The target is the endoribonuclease YbeY from Synechococcales.

Target sequence: MIELDLAFDPAPDAVVDATDGDLLRARLRNPEDWITDLSDWLQTMRQLAPPACPDSVGKASMFSLGLQLTDDATIAELNGNWRQKPEPTDVLSFAALEKAPPFSGDPCLELGDIIVSVPTARRQATEHGHALLWELRWLVSHGFLHLLGWDHPDEAQLAAMLRRQEQLLNNGGMVLGEGKRGVDGSQRSTAAS

Starting minibinder: MFFSLRRRLRYLLRQAGNVDDIDDDDFKITAEIEPDDDDNTIIITIYVYFPGGSFSLTYRLKN

Every structure and every shift in binding described here is a computational prediction, untested by experiment.

## Step 1: Leu5 and Lys62

Phenylalanine in place of the binder's Leu5 and arginine in place of Lys62 leave predicted binding about the same. Position 5 still only grazes the target's Glu110. Arg62 loses the salt bridge to the target's Asp151 but keeps the backbone pairing with Ser93, which may matter more. The starting design remains the parent, the design that the next change builds on.

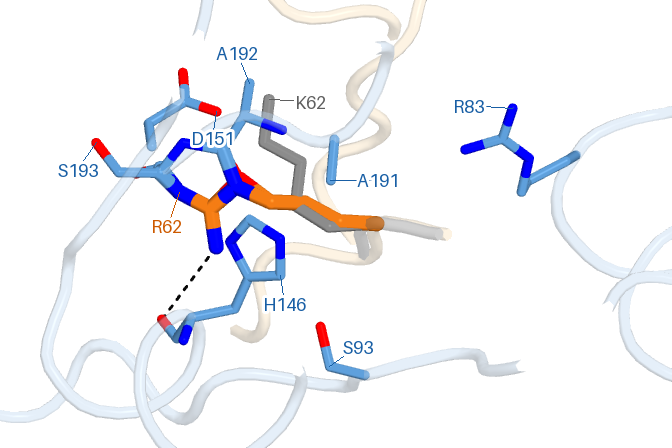
Arginine (orange) in place of Lys62 (gray), with target residues in blue, including Ser93, His146 and Asp151. Only one of the repeated predictions is pictured each time, with dashes for its possible hydrogen bonds; the text goes by what most predictions agree on, which may be fewer bonds.

## Step 2: Ile43 and Leu61

With lysine in place of Ile43 and asparagine in place of Leu61, the design ranks worse and is dropped. In the parent, Leu61 nestles among the target's Trp82, Arg83, Leu92 and Phe94, a largely greasy site that probably suits a polar amide poorly. The variant cannot be placed reliably on the target, however, and either change could be responsible.

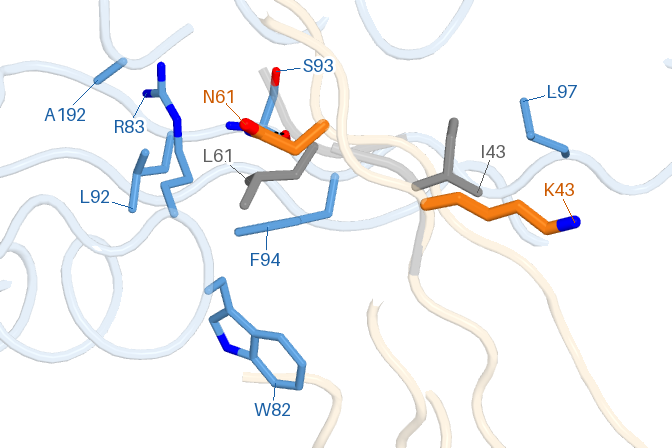
Asparagine in place of Leu61 and lysine in place of Ile43, with the target's Trp82, Phe94 and Leu97.

## Step 3: Phe3

Lysine in place of Phe3 scores level with the parent and is not kept. The ring lay against the target's Ala7, Phe8 and Asp9, whereas lysine finds no lasting partner. The contacts do not explain why that loss is tolerated.

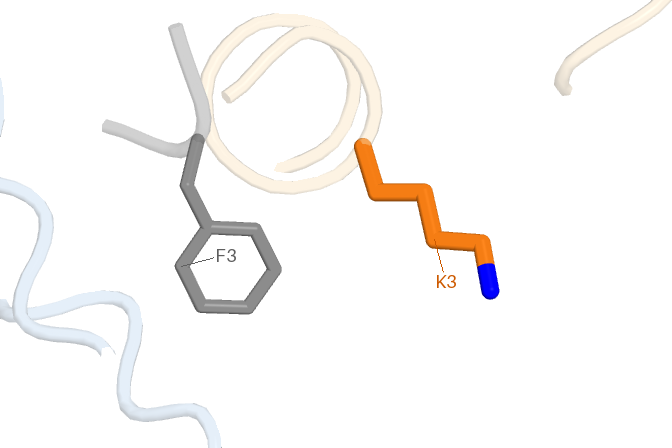
Lysine in place of Phe3, with the old binder overlaid on the new pose and no target residue near enough to draw.

## Step 4: Leu57 and Lys62

Tyrosine in place of Leu57 and glutamate in place of Lys62 make no real difference to the ranking. Tyrosine reaches beyond the target's Glu98 to Ala96, Pro102 and Glu110, while Glu62 puts a negative charge beside the target's Asp151. A gain and a penalty may be cancelling. The parent stays.

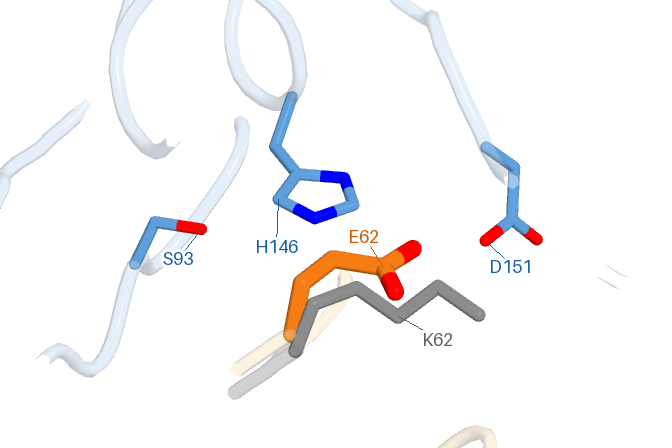
Glutamate in place of Lys62, near the target's Ser93, His146 and Asp151.

## Step 5: Phe3 and Leu12

With isoleucine in place of Phe3 and phenylalanine in place of Leu12, predicted binding is stronger. Both sit in the binder's helix. Ile3 still packs against the target's Ala7 and Phe8, and trades Asp9 for Gly66. Phe12 keeps the target's Phe103 and leaves Asp106. Each hydrophobic side chain thus sheds an acidic neighbour, a plausible benefit, though neither can be credited alone. This becomes the parent.

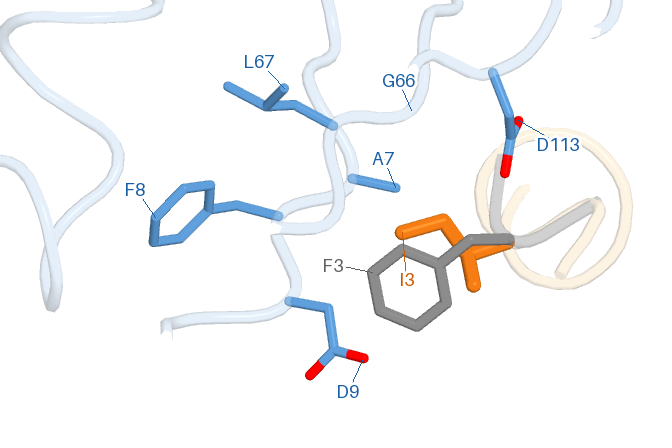
Isoleucine in place of Phe3, with the target's Ala7, Phe8, Gly66 and Asp113.

## Step 6: Phe2 and Asn63

Proline in place of Phe2, together with glutamine in place of Asn63, scores below the parent. Gln63 preserves the hydrogen bonds to the target's Arg83 and Thr89, so suspicion falls on proline. It gives up the packing against the target's Phe94 and has no backbone NH to donate to Asp113. Neither change is kept.

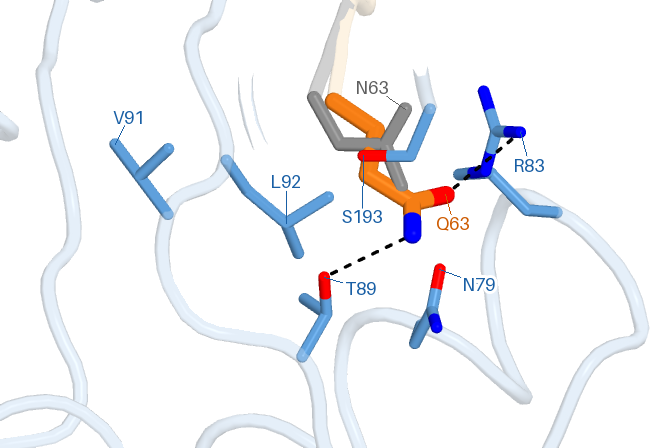
Glutamine in place of Asn63, near the target's Arg83 and Thr89.

## Step 7: Ile3 and Tyr59

Methionine in place of Ile3 and serine in place of Tyr59 rank far worse and are discarded. No dependable model of the complex emerges. In the parent, Tyr59 extends from the binder's third strand over the target's Phe94, Ala95 and Ala96. Serine is probably too small to cover that surface, though the flexible methionine may also contribute.

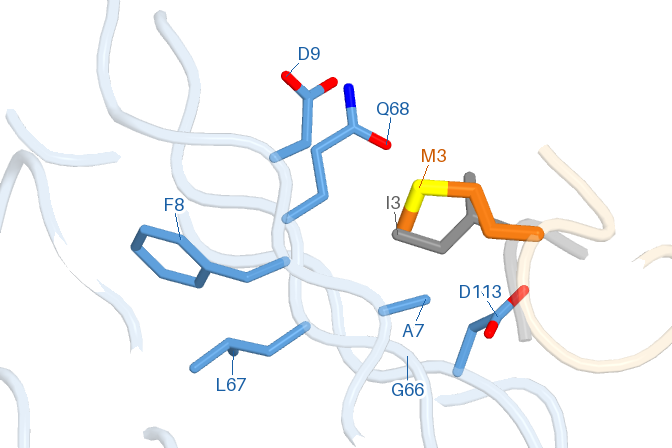
Methionine in place of Ile3, with the target's Ala7, Phe8 and Gly66.

## Step 8: Tyr11

Arginine in place of Tyr11 leaves the ranking essentially unchanged. This helix position had no stable contact and now forms a salt bridge with the target's Asp5. The binder's Arg8 loses its own bridge to Asp5, so one arginine may simply be standing in for another. Tyr11 stays.

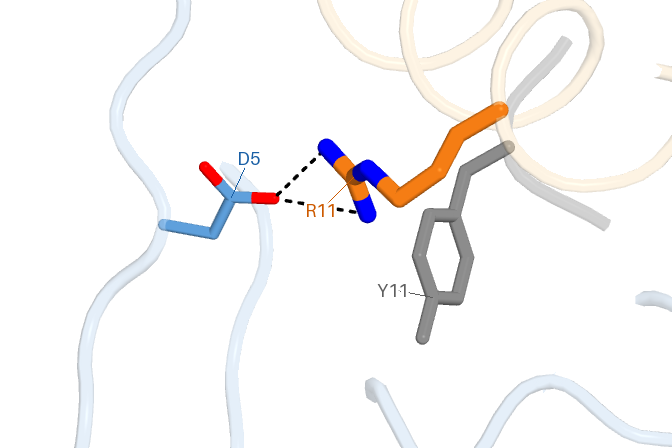
Arginine in place of Tyr11, beside the target's Asp5.

## Step 9: Ala16 and Lys62

Leucine in place of Ala16, paired with arginine in place of Lys62, scores above the parent, and both carry forward. This time Arg62 keeps the salt bridge to the target's Asp151, and its backbone bonds further to Ser93. Position 16 stays off the target, though leucine might steady the binder's fold. Since Arg62 brought no gain in step 1's pairing, the credit is uncertain.

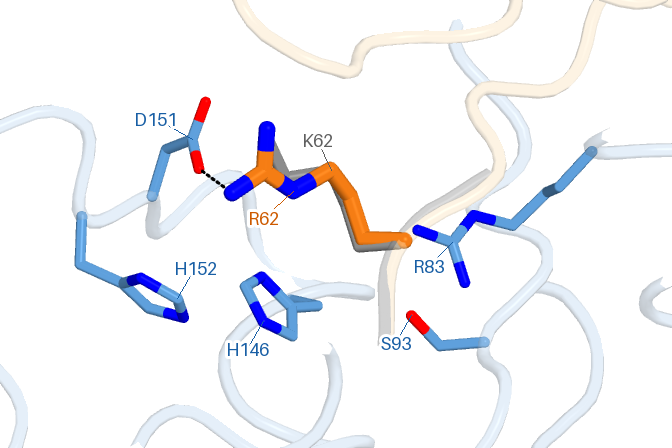
Arginine in place of Lys62, with the target's Ser93, His146 and Asp151.

## Step 10: Phe55 and Leu57

With methionine in place of Phe55 and proline in place of Leu57, predicted binding holds steady. Met55 covers the target's Pro102 and Phe103 as the ring did, while Pro57 loses Pro102 and only brushes Glu98. This end of the third strand appears forgiving. The parent is retained.

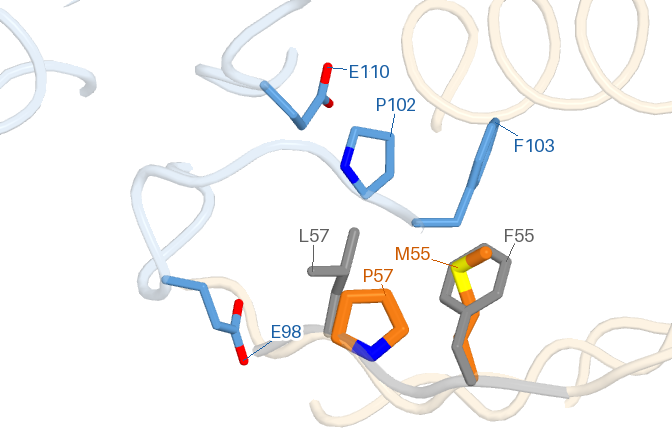
Methionine in place of Phe55 and proline in place of Leu57, near the target's Glu98, Pro102 and Phe103.

## Step 11: Met1

Leucine in place of Met1 makes predicted binding much weaker. Methionine lies against the target's Leu78, Trp82 and Phe94, but leucine hardly reaches even Leu78. Both are hydrophobic, so the patch seems to need methionine's longer, unbranched chain. Met1 stays.

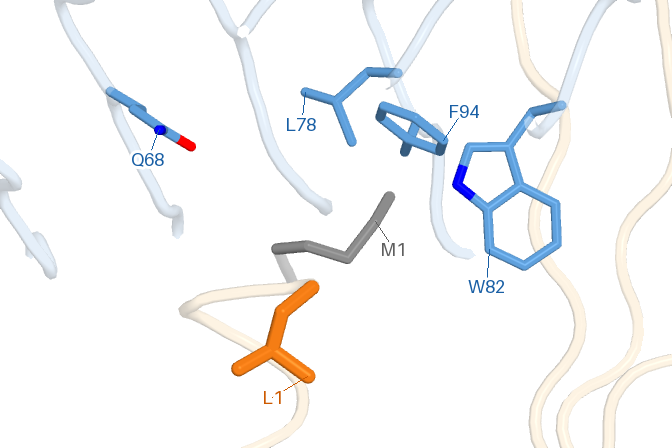
Leucine in place of Met1, with the target's Leu78, Trp82 and Phe94.

## Step 12: Ser4 and Leu61

Arginine in place of Ser4 and isoleucine in place of Leu61 score far below the parent and are dropped. Ser4 fitted against the target's Leu65 and hydrogen-bonded to Glu110, Gly112 and Asp113. Arginine, probably too bulky, holds none of these, and the neighbouring Ile3 loosens too. Ile61 loses the target's Leu92, which may add to the cost.

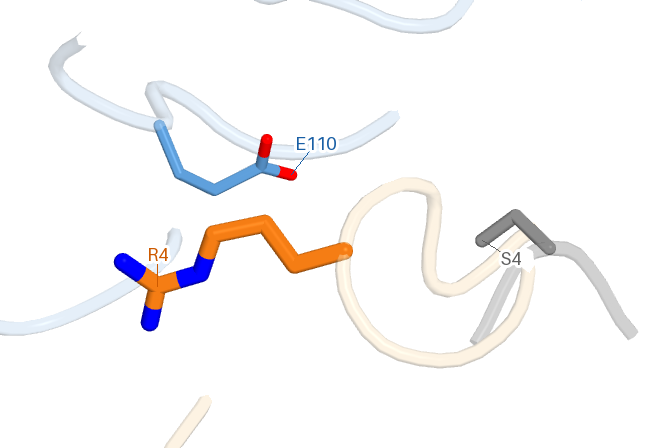
Arginine in place of Ser4 near the target's Glu110, with the old binder overlaid on the new pose.

## Step 13: Ile3

Lysine in place of Ile3 ranks far worse and is rejected. Packing against the target's Ala7, Phe8 and Gly66 disappears, along with the backbone bonds from binder positions 2 and 3 to Asp113. Lysine was harmless in step 3, so perhaps isoleucine contributes more than phenylalanine did, or this parent relies more on the site.

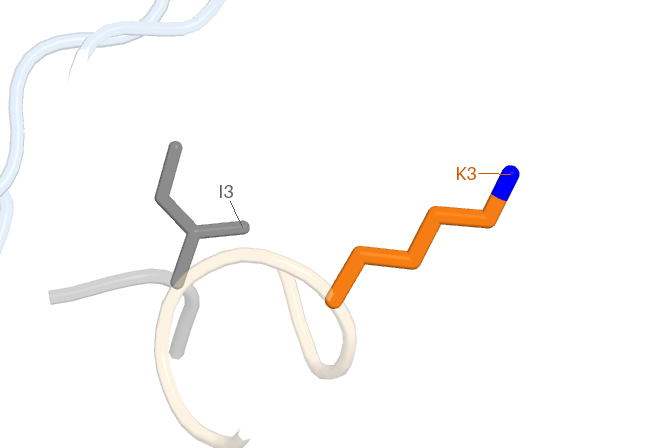
Lysine in place of Ile3, with the old binder overlaid on the new pose and no target residue within drawing range.

## Step 14: Ile33

Glycine in place of Ile33 ranks better, giving a new parent. This first-strand position loses nearly all its contact with the target's Trp82. Meanwhile, the binder's Ser4 shifts its side-chain hydrogen bonding from Gly112 and Asp113 to the backbone of the target's Leu65. Removing bulk may let the binder settle differently, but the contacts offer no clear explanation.

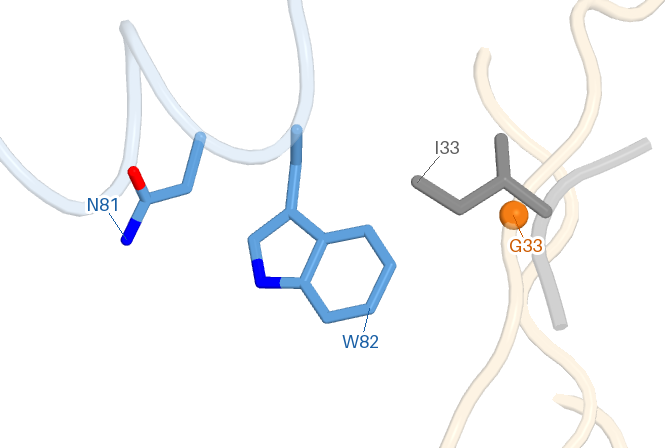
Glycine in place of Ile33, beside the target's Asn81 and Trp82.

## Step 15: Leu5 and Ile43

With phenylalanine in place of Leu5 and glycine in place of Ile43, predicted binding is much weaker, so the parent stands. Position 5 moves from the target's Pro102 to Phe103, and position 43 loses only a glancing touch on Leu97. Phe5 was tolerated in step 1, which hints that glycine destabilizes the binder's second strand, although the parents differ.

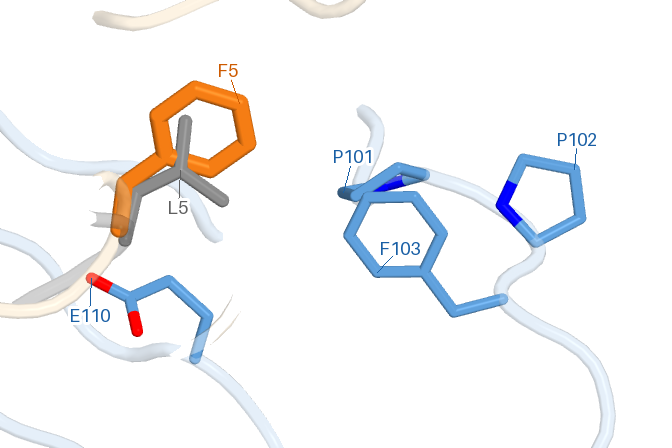
Phenylalanine in place of Leu5, near the target's Pro102 and Phe103.

## Step 16: Leu9 and Tyr11

Alanine in place of Leu9 and arginine in place of Tyr11 score far below the parent. Alanine cannot reach the target's Phe103 as leucine did. Arg11 gains a salt bridge to the target's Asp5 and touches Cys108, but this apparently cannot offset the lost packing and a looser binder N-terminus. Both changes are dropped.

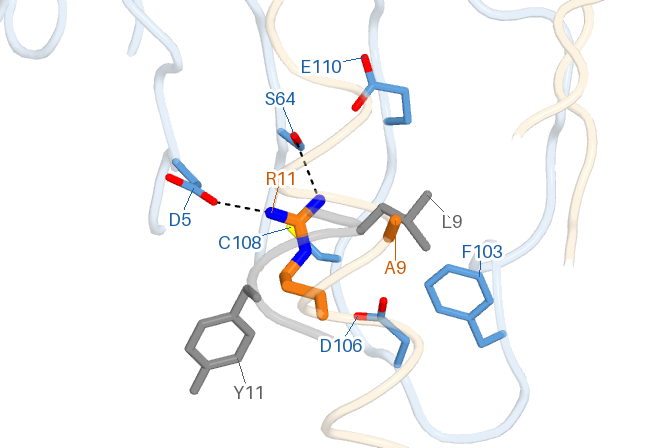
Arginine in place of Tyr11 and alanine in place of Leu9, with the target's Asp5, Phe103 and Cys108.

## Step 17: Asn40

Aspartate in place of Asn40 roughly ties with the parent and is not adopted. This loop residue exchanges a hydrogen bond to the target's Arg83 for salt bridges to Arg83 and Lys85. The cost of pulling charges away from water may cancel their attraction.

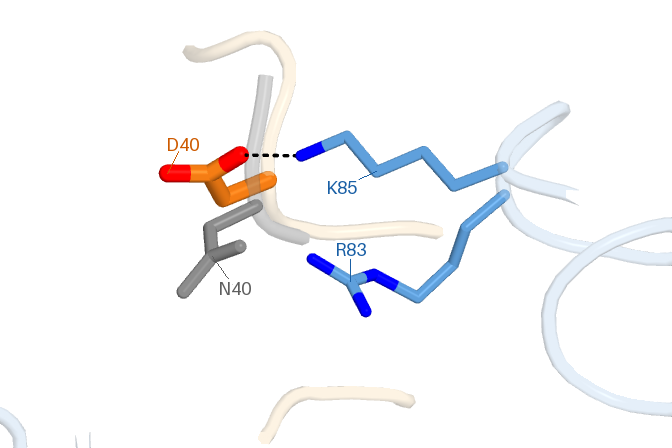
Aspartate in place of Asn40, with the target's Arg83 and Lys85.

## Step 18: Tyr11

Arginine in place of Tyr11, tried alone on this parent, ranks worse and is set aside. The bridge to the target's Asp5 forms again, but the binder's Arg7 stops packing against Asp5, and Leu5 leaves Pro102. The same change was neutral in step 8, so its effect may depend on how the helix sits. The larger drop in step 16 suggests that losing Leu9 carries its own cost.

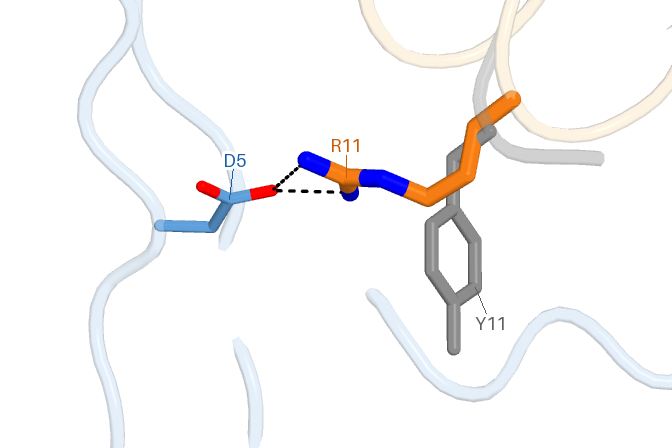
Arginine in place of Tyr11, near the target's Asp5.

## The resulting design

The best design comes from step 14 and ranks far better than the start, with a confidently modelled interface. It carries isoleucine in place of Phe3, phenylalanine in place of Leu12, leucine in place of Ala16, glycine in place of Ile33 and arginine in place of Lys62.

Final sequence: MFISLRRRLRYFLRQLGNVDDIDDDDFKITAEGEPDDDDNTIIITIYVYFPGGSFSLTYRLRN

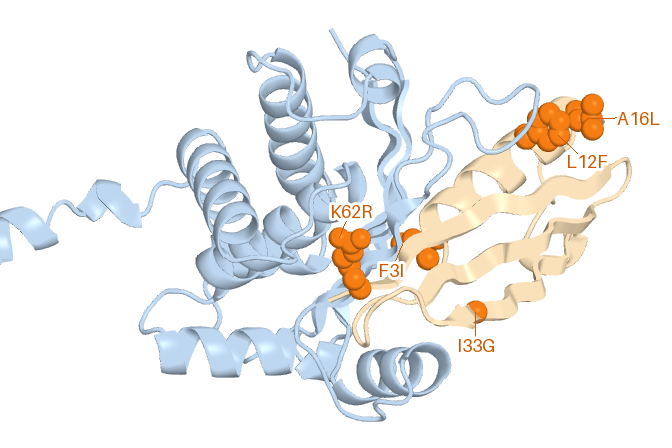
The final complex, with the target pale blue, the binder pale orange and the changed side chains as orange spheres.

## What YbeY wants from a binder

The predictions favor a binder strand whose backbone, at positions 58, 60 and 62, pairs with the target's Leu97, Ala95 and Ser93. Around the target's Trp82 and Phe94, they favor well-fitted hydrophobic side chains: a long methionine at position 1 and, judging from paired changes, aromatic rings at 2 and 59 and leucine at 61. At nearby position 33, glycine is preferred to isoleucine. A positive residue at 62 complements the target's Asp151, though that bridge may be dispensable.

Along the helix, the favored pattern is isoleucine at 3, a small hydrogen-bonding residue at 4, and substantial hydrophobic side chains at 9 and 12 against the target's Phe103. The binder's Arg7 and Arg8, never varied, meet acidic target residues.

The predictions argue against leucine at 1, lysine in place of Ile3 and, in the final design, arginine at 11. Paired changes also cast doubt on proline at 2, bulk at 4, small residues at 9 or 59, glycine at 43 and a polar residue at 61. Adding salt bridges from positions 11 or 40 brings no predicted gain.